# Nanobody substitutions against DksA

Our target was DksA, an RNA polymerase-binding transcription factor from Actinomycetes.

Target sequence: MDEAAEADPPERPGTDHSAAAERIRRARAEAAALAESLTRQWDGVVDAAALTANDDEHDPEGPTIAWEREQLRAMRERVRRELADLDRADRRLRDGVYWTCEGCQGPIPAERLSARPTARTCIGCA

Starting nanobody, numbered sequentially like the target: QVQLQESGGGLVQPGGSLRLSCAASGTFLGFFPTGWYRQAPGKERELVASISGSGKIKYAESVEGRFTISRDNVKNTLYLQMNSLKPEDTAMYYCRDILADSWGQGTQVTVSS

The predicted pose of the binder on its target:
Amino acid sequence: MDEAAEADPPERPGTDHSAAAERIRRARAEAAALAESLTRQWDGVVDAAALTANDDEHDPEGPTIAWEREQLRAMRERVRRELADLDRADRRLRDGVYWTCEGCQGPIPAERLSARPTARTCIGCA
Amino acid sequence: QVQLQESGGGLVQPGGSLRLSCAASGTFLGFFPTGWYRQAPGKERELVASISGSGKIKYAESVEGRFTISRDNVKNTLYLQMNSLKPEDTAMYYCRDILADSWGQGTQVTVSS
């Protein structure tokens, strides 16, 4: 048994690897749920448009449908970026740099990473 | 940026089979809806099959029972197994990330004697 790992229990705030991994996992699950909601919304927009060709489109609802599709694309891109950021956070955790600011190389406060698991910089460098 | 690359097309006799693949990057197939579309000469591009992030699948009526869409989320690759091919299946086949409205360059499938 490694005495360093077991002798100093909970006064290592914000550097708990297990807690950080769990936060990343939960954030990923939330992003997945949002992605599924966007998929259901997209299916609804496609069904409301009736046909793929839109050949009877006298455009009574055309700009509204186009606007909704564009909003869904924007939301999808935000979710995609969050998923990519979470992959990066997971790599940083594995690489031992999760709590290290990329801007100044100082610590990232534990409270910041608890609120935003994907943060890569301290508040001053953000 | 989503990048999609199709492969697996070719020339096949009626009744034959092909398996198309679409390698994806910049997206997550297990989270976002993707699908296969096709465009025959002189026709509009049409949906062949789609699969949602949660795995809900839709098929065009003309291919149901003959084609099977699937994916491998580890390889981030979308597949289309095409069985009992008919001459009317001749088309350029495209992979699409539906919400990003991103398309691959396509792979040609030609079904002829």
């Amino acid at each position: 048994m490694d005495e360093a790992a077991e002798a100093d229990p909970p006064e290592r705030p914000g550097t708990d690897h297990s807690a950080a991994a769990e936060r990343i996992r939960r954030a990923r699950a939330e992003a997945a749920a949002l992605a599924e909601s966007l998929t259901r919304q997209w299916d609804g927009v496609v069904d409301a448009a009736a046909l793929t060709a839109n050949d009877d489109e006298h455009d009574p609802e055309g700009p509204t449908i186009a606007w909704e599709r564009e909003q869904l694309r924007a939301m999808r891109e935000r979710v995609r970026r969050e998923l990519a950021d979470l992959d990066r956070a997971d790599r940083r955790l594995r690489d031992g740099v999760y709590w290290t600011c990329e801007g100044c190389q100082g610590p990232i406060p534990a409270e910041r990473l608890s609120a935003r698991p994907t943060a890569r910089t301290c508040i001053g460098c953000a | 940026q989503v990048q999609l690359q199709e492969s697996g097309g070719g020339l096949v006799q009626p009744g034959g089979s092909l398996r198309l693949s679409c390698a994806a990057s910049g997206t997550f197939l297990g989270f976002f809806p993707t699908g296969w579309y096709r465009q025959a000469p002189g026709k509009e591009r049409e949906l062949v099959a789609s699969i949602s992030g949660s795995g809900k699948i839709k098929y065009a009526e003309s291919v149901e029972g003959r084609f099977t869409i699937s994916r491998d989320n580890v390889k981030n690759t979308l597949y289309l197994q095409m069985n009992s091919l008919k001459p009317e299946d001749t088309a350029m086949y495209y992979c699409r990330d539906i919400l990003a409205d991103s398309w691959g360059q396509g792979t040609q499938v030609t079904v002829s004697s």

Every structure and outcome here was computed, and none was tested at the bench.

## Gly26Arg, Phe32Tyr and Leu99Ile

Introducing Gly26Arg, Phe32Tyr and Leu99Ile lowered predicted binding. The binder's Phe32, in CDR1, had rested against target Ala35, Arg76, Val79, Arg80 and Leu83, where a hydroxyl might fit poorly. Arg26 also brought positive charge near those arginines. The variant had no reliable placement, so these explanations were guesses.

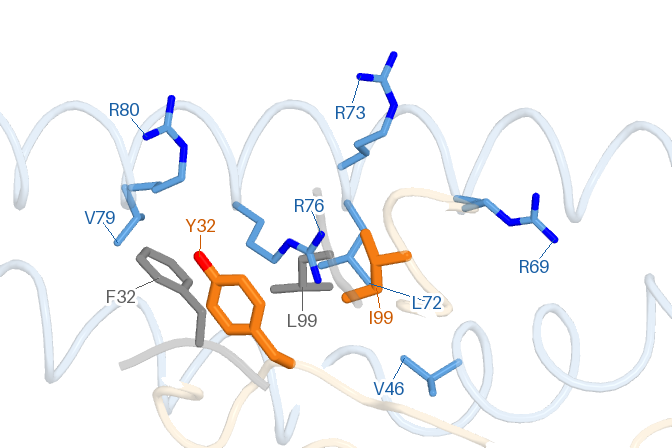
Leu99Ile and Phe32Tyr near target Arg73, Arg76 and Val79, with old side chains gray, new ones orange and target residues blue. In every panel, a dashed line is a polar contact in that particular model; the text counts only contacts that most of the models share.

## Lys56Arg and Leu99Met

For the Lys56Arg, Leu99Met variant, we'd expect weaker binding than the parent sequence's. The binder's Lys56, in CDR2, had no steady partner, while Leu99, in CDR3, lay against target Leu38, Trp42 and Arg76. Both substitutions were conservative, and with the pose uncertain, contacts offered no explanation.

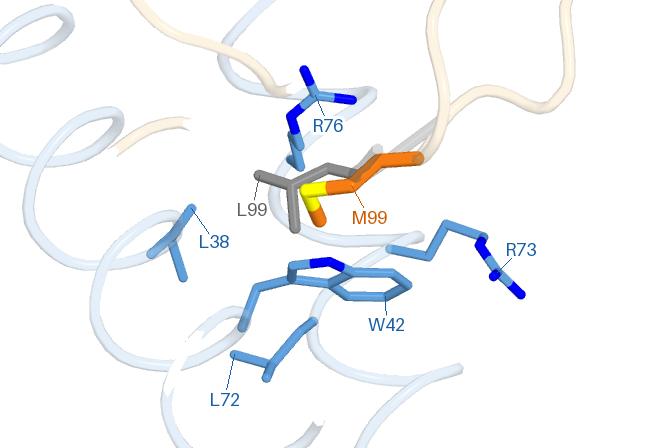
Leu99Met beside target Leu38, Trp42 and Arg76.

## Phe32Ser and Leu99Phe

Once Phe32Ser and Leu99Phe were introduced, the nanobody became a much weaker predicted binder. No convincing complex emerged. Serine probably left empty much of the space that Phe32 had filled.

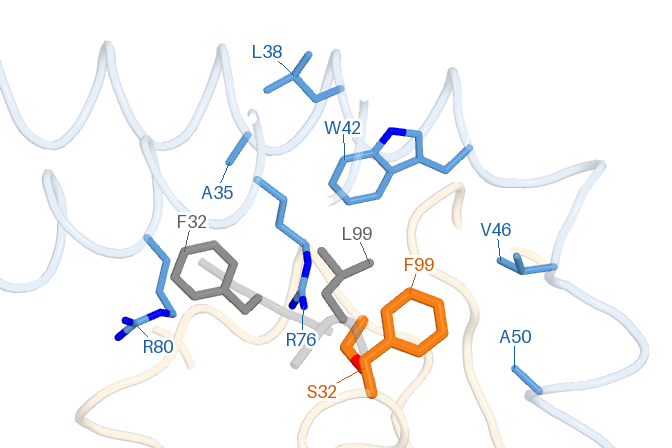
Leu99Phe and Phe32Ser with target Ala35, Leu38, Trp42 and Arg76.

## Phe31Tyr and Gly53Phe

The Phe31Tyr, Gly53Phe variant lost much of its predicted affinity. The binder's Phe31 had touched target Ala32 and Leu83, and Gly53 had just grazed target Glu36. A ring replacing glycine may have crowded CDR2, though the pose was too uncertain to tell.

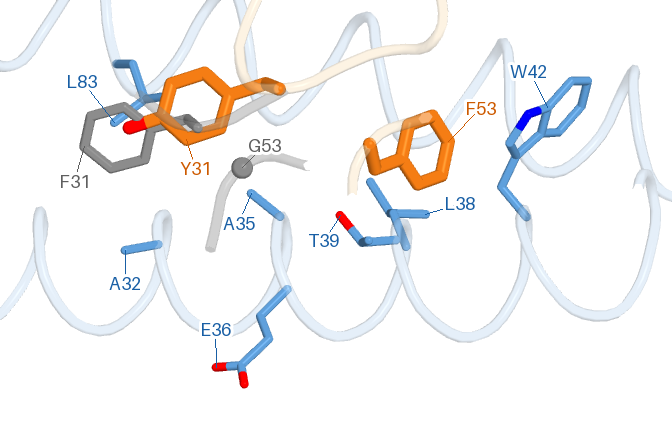
Phe31Tyr and Gly53Phe near target Ala32, Glu36 and Leu83.

## Phe31Tyr, Ser52Tyr and Asp101Gln

The computed verdict on Phe31Tyr, Ser52Tyr and Asp101Gln was sharply reduced binding. Placement was again unclear. Tyrosine added bulk where the binder's Ser52 had skimmed target Glu36 and Thr39, and glutamine removed the charge pairing Asp101 with target Arg73. Either could have mattered.

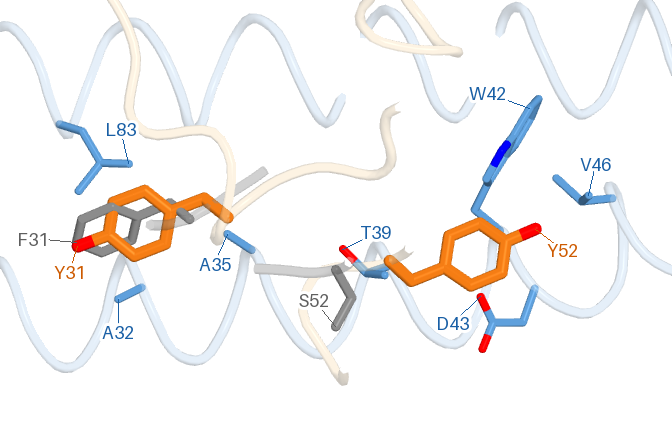
Phe31Tyr and Ser52Tyr with target Ala32, Thr39 and Leu83.

## Ser54Asp and Asp101Trp

Introducing Ser54Asp and Asp101Trp greatly lowered predicted binding. The binder's Ser54 had hydrogen-bonded to target Glu36, so aspartate plausibly set acid against acid. Tryptophan could not keep the salt bridge to target Arg73. The variant settled into no clear pose.

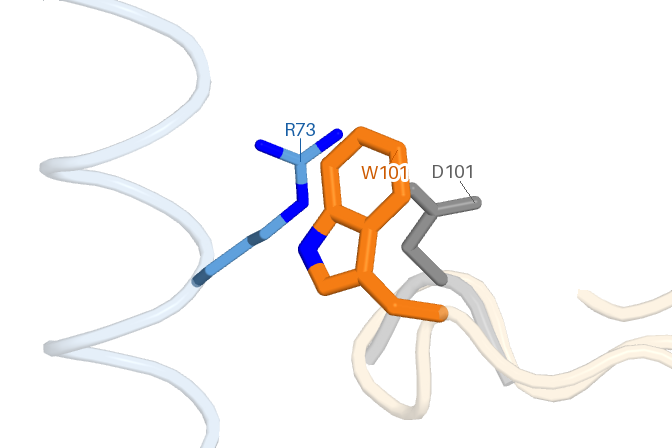
Asp101Trp beside target Arg73, overlaid on the parent's pose.

## Gly53Arg, Leu99Lys and Asp101Thr

With Gly53Arg, Leu99Lys and Asp101Thr, we'd expect far weaker binding than the parent's. No dependable pose appeared. These substitutions all shifted the binder toward positive charge, perhaps unwelcome around target Arg73 and Arg76, and lysine replaced a greasy side chain beside target Trp42.

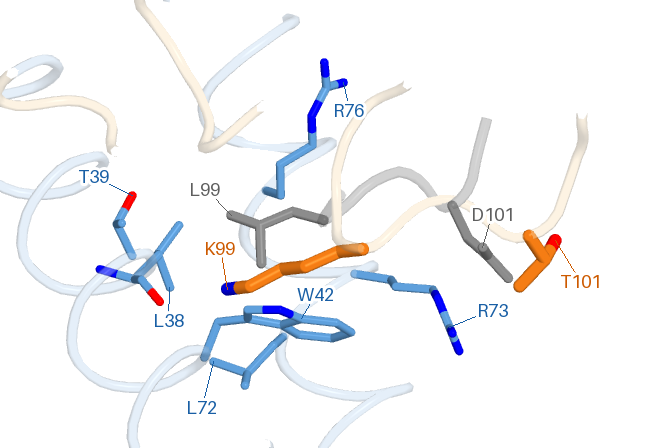
Leu99Lys and Asp101Thr near target Trp42, Arg73 and Arg76, overlaid on the parent's pose.

## Gly53Arg, Leu99Met and Ala100Gly

Once Gly53Arg, Leu99Met and Ala100Gly went in, the modelled binder became much weaker. Its position was unresolved. The binder's Ala100 had leaned on target Arg76, and glycine may have loosened CDR3, while arginine may have overfilled position 53.

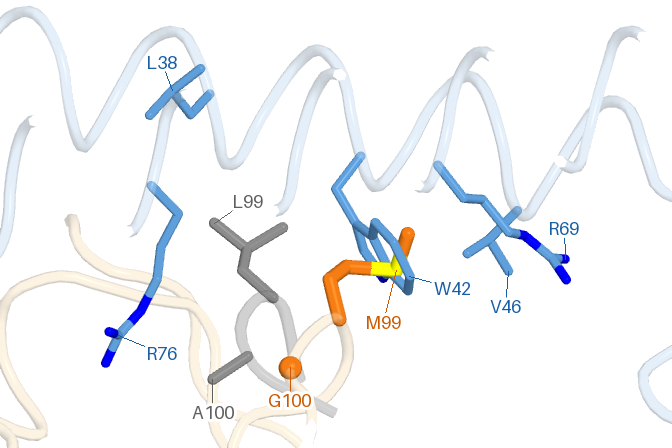
Leu99Met and Ala100Gly near target Trp42 and Arg76, overlaid on the parent's pose.

## Phe28Asp, Gly53Leu and Ile98Leu

The Phe28Asp, Gly53Leu, Ile98Leu variant lost predicted affinity heavily. The binder's Phe28 had covered target Arg80, Leu83 and Ala84, and Ile98 had touched target Trp42. We had no trustworthy pose, but a small acid seemed a poor replacement for that hydrophobic ring.

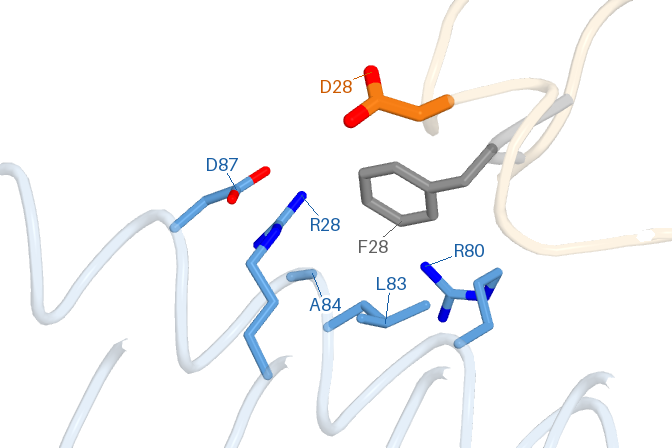
Phe28Asp near target Arg80, Leu83 and Ala84, overlaid on the parent's pose.

## Phe31Asp and Phe32Met

The predicted verdict on Phe31Asp and Phe32Met was greatly reduced binding. Both of the binder's rings had met target Leu83. Exchanging them for a charge and a flexible chain probably disrupted that packing, although the new arrangement was uncertain.

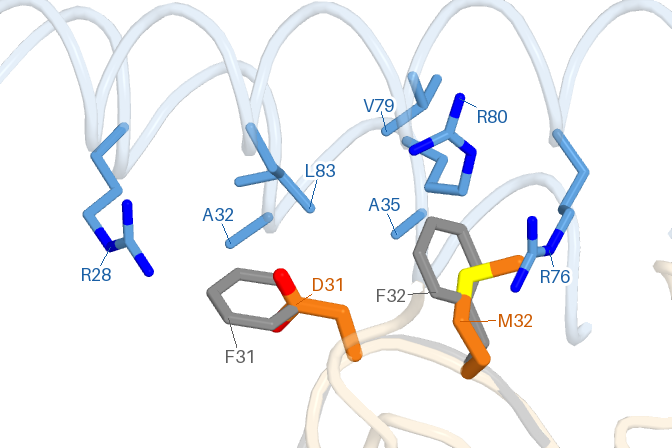
Phe32Met and Phe31Asp near target Ala32, Val79 and Leu83, overlaid on the parent's pose.

## Asp97Arg, Leu99Ile and Ala100Pro

Introducing Asp97Arg, Leu99Ile and Ala100Pro cut predicted binding severely. The binder's Asp97 had formed a salt bridge with target Arg76, so reversing its charge likely brought repulsion. Proline might also have bent CDR3. No firm pose separated these possibilities.

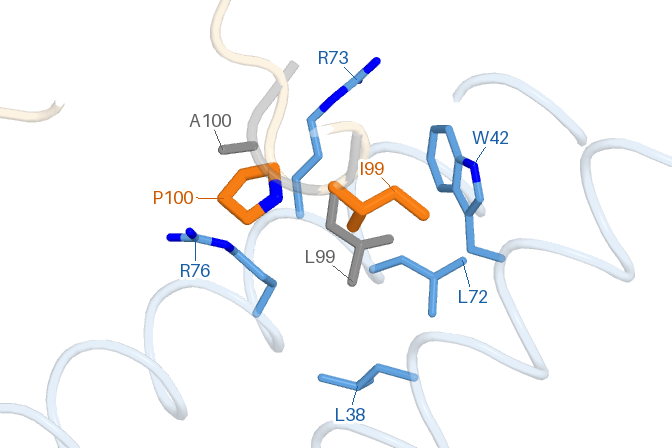
Leu99Ile and Ala100Pro near target Trp42 and Arg76, overlaid on the parent's pose.

## Phe28His and Asp101Trp

For Phe28His with Asp101Trp, we'd expect binding far below the parent's. Histidine offered a smaller, more polar ring to target Leu83 and Ala84, and the acid facing target Arg73 was gone. Both were plausible costs, but the complex remained ill-defined.

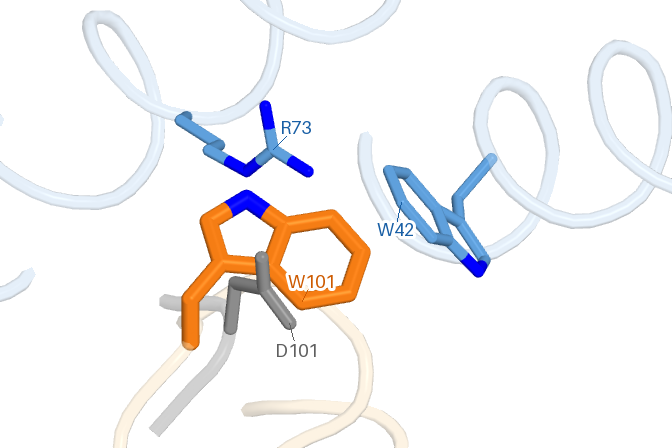
Asp101Trp near target Trp42 and Arg73, overlaid on the parent's pose.

## Phe31Leu and Ser54His

Once Phe31Leu and Ser54His were introduced, the nanobody became a weaker predicted binder. Its placement was doubtful. Leucine may have covered target Ala32 and Leu83 less well, or histidine may have disturbed the hydrogen bonds to target Glu36.

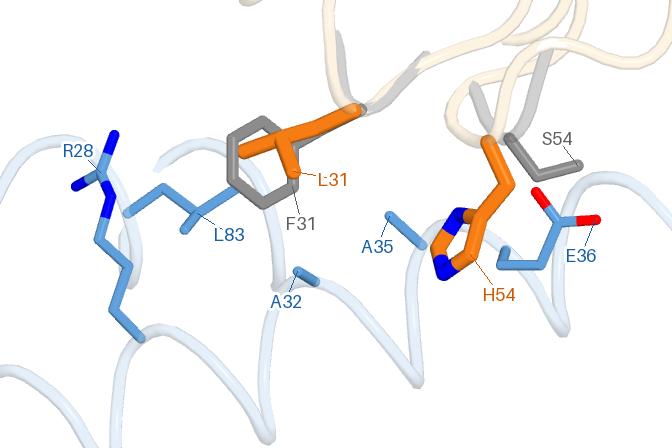
Phe31Leu and Ser54His with target Ala32, Glu36 and Leu83.

## Phe31Tyr, Pro33Lys and Leu99Met

The Phe31Tyr, Pro33Lys, Leu99Met variant gained a great deal of predicted affinity and became the parent sequence. In CDR1, the binder's Lys33 kept proline's contact with target Thr39 and added a salt bridge to target Asp43. Tyr31 still met target Ala32 and Leu83. Met99 retained leucine's partners and added a backbone hydrogen bond to target Arg73.

There were costs: the binder's Ser54 lost its packing and backbone hydrogen bond with target Glu36, and Ile98 left target Trp42. Tyr31 and Met99 had each appeared in losing combinations, which made Lys33 a tempting explanation, but no variant isolated it.

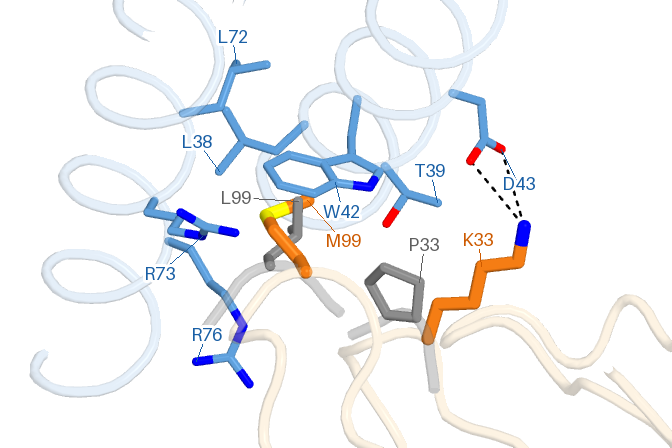
Leu99Met and Pro33Lys with target Thr39, Trp42, Asp43 and Arg73.

## Phe28Ala and Ser54Asn

The computed verdict on Phe28Ala and Ser54Asn was much reduced binding, so the parent stayed. The binder's Ala28 made no steady contact where phenylalanine had covered target Arg80, Leu83 and Ala84. Asn54 kept a hydrogen bond to target Glu36 and packed against it, while Met99 reached target Leu72 and Ala100 touched target Arg76. The missing ring was therefore the likelier cause.

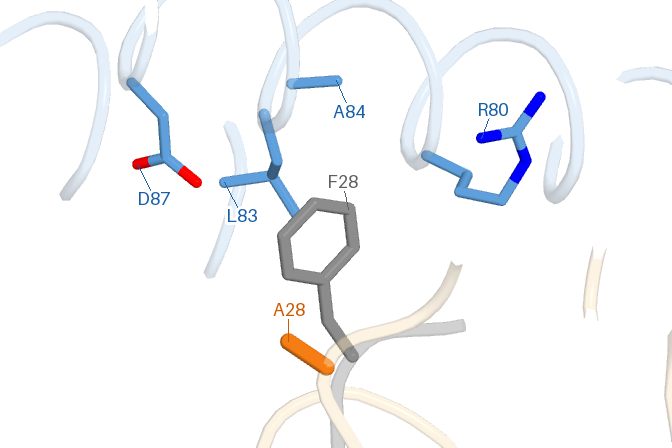
Phe28Ala facing target Arg80, Leu83 and Ala84.

## Leu29Ile and Lys56Arg

Introducing Leu29Ile and Lys56Arg raised predicted binding, and both were kept. The binder's position 29 had no steady contact before or after. Arg56, unlike lysine, formed a salt bridge with target Glu36, despite lying near the like-charged target Arg40. The binder's Ser54 also regained its packing and backbone hydrogen bond there. Better engagement of Glu36 probably helped, though Lys56Arg had lost in our second round, alongside Leu99Met on the starting sequence.

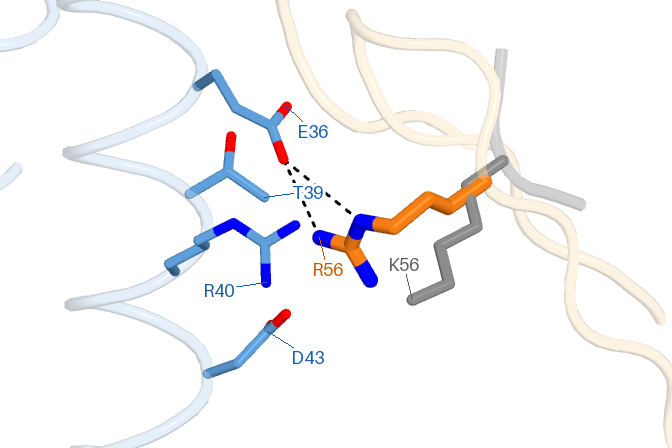
Lys56Arg with target Glu36 and Arg40.

## What the predictions favored

The best design carried Leu29Ile, Phe31Tyr, Pro33Lys, Lys56Arg and Leu99Met. It had a confidently modelled interface and far better predicted binding than the start.

Final sequence: QVQLQESGGGLVQPGGSLRLSCAASGTFIGYFKTGWYRQAPGKERELVASISGSGRIKYAESVEGRFTISRDNVKNTLYLQMNSLKPEDTAMYYCRDIMADSWGQGTQVTVSS

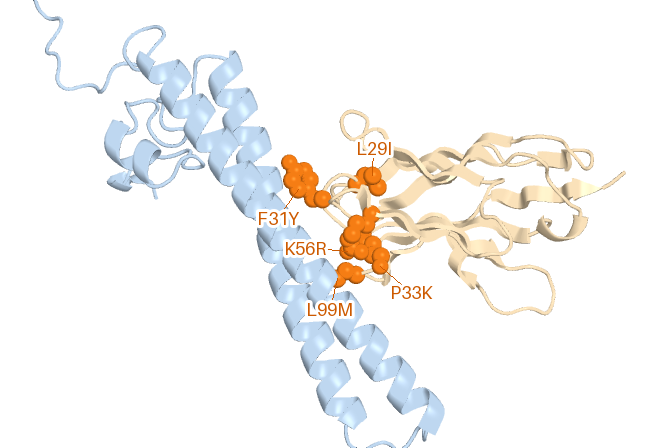
The final complex, with the target pale blue, the binder pale orange and substituted side chains as orange spheres.

On this helical surface, the predictions favored aromatic rings at binder positions 28, 31 and 32, clustered around target Leu83. They favored a flexible hydrophobic methionine at 99, against target Leu38, Trp42, Leu72 and Arg76.

Around that packing, they favored matched polar partners: the binder's Lys33 for target Asp43, Ser54 and Arg56 for target Glu36, and Asp97 and a hydrogen-bonding Thr27 for target Arg76.

They disfavored combinations that removed those rings, added bulk at binder positions 52 or 53, put an acid at 54, or removed the acids at 97 or 101, although Asp101's salt bridge was absent from the final model. Because substitutions always came in groups, these preferences remained inferences.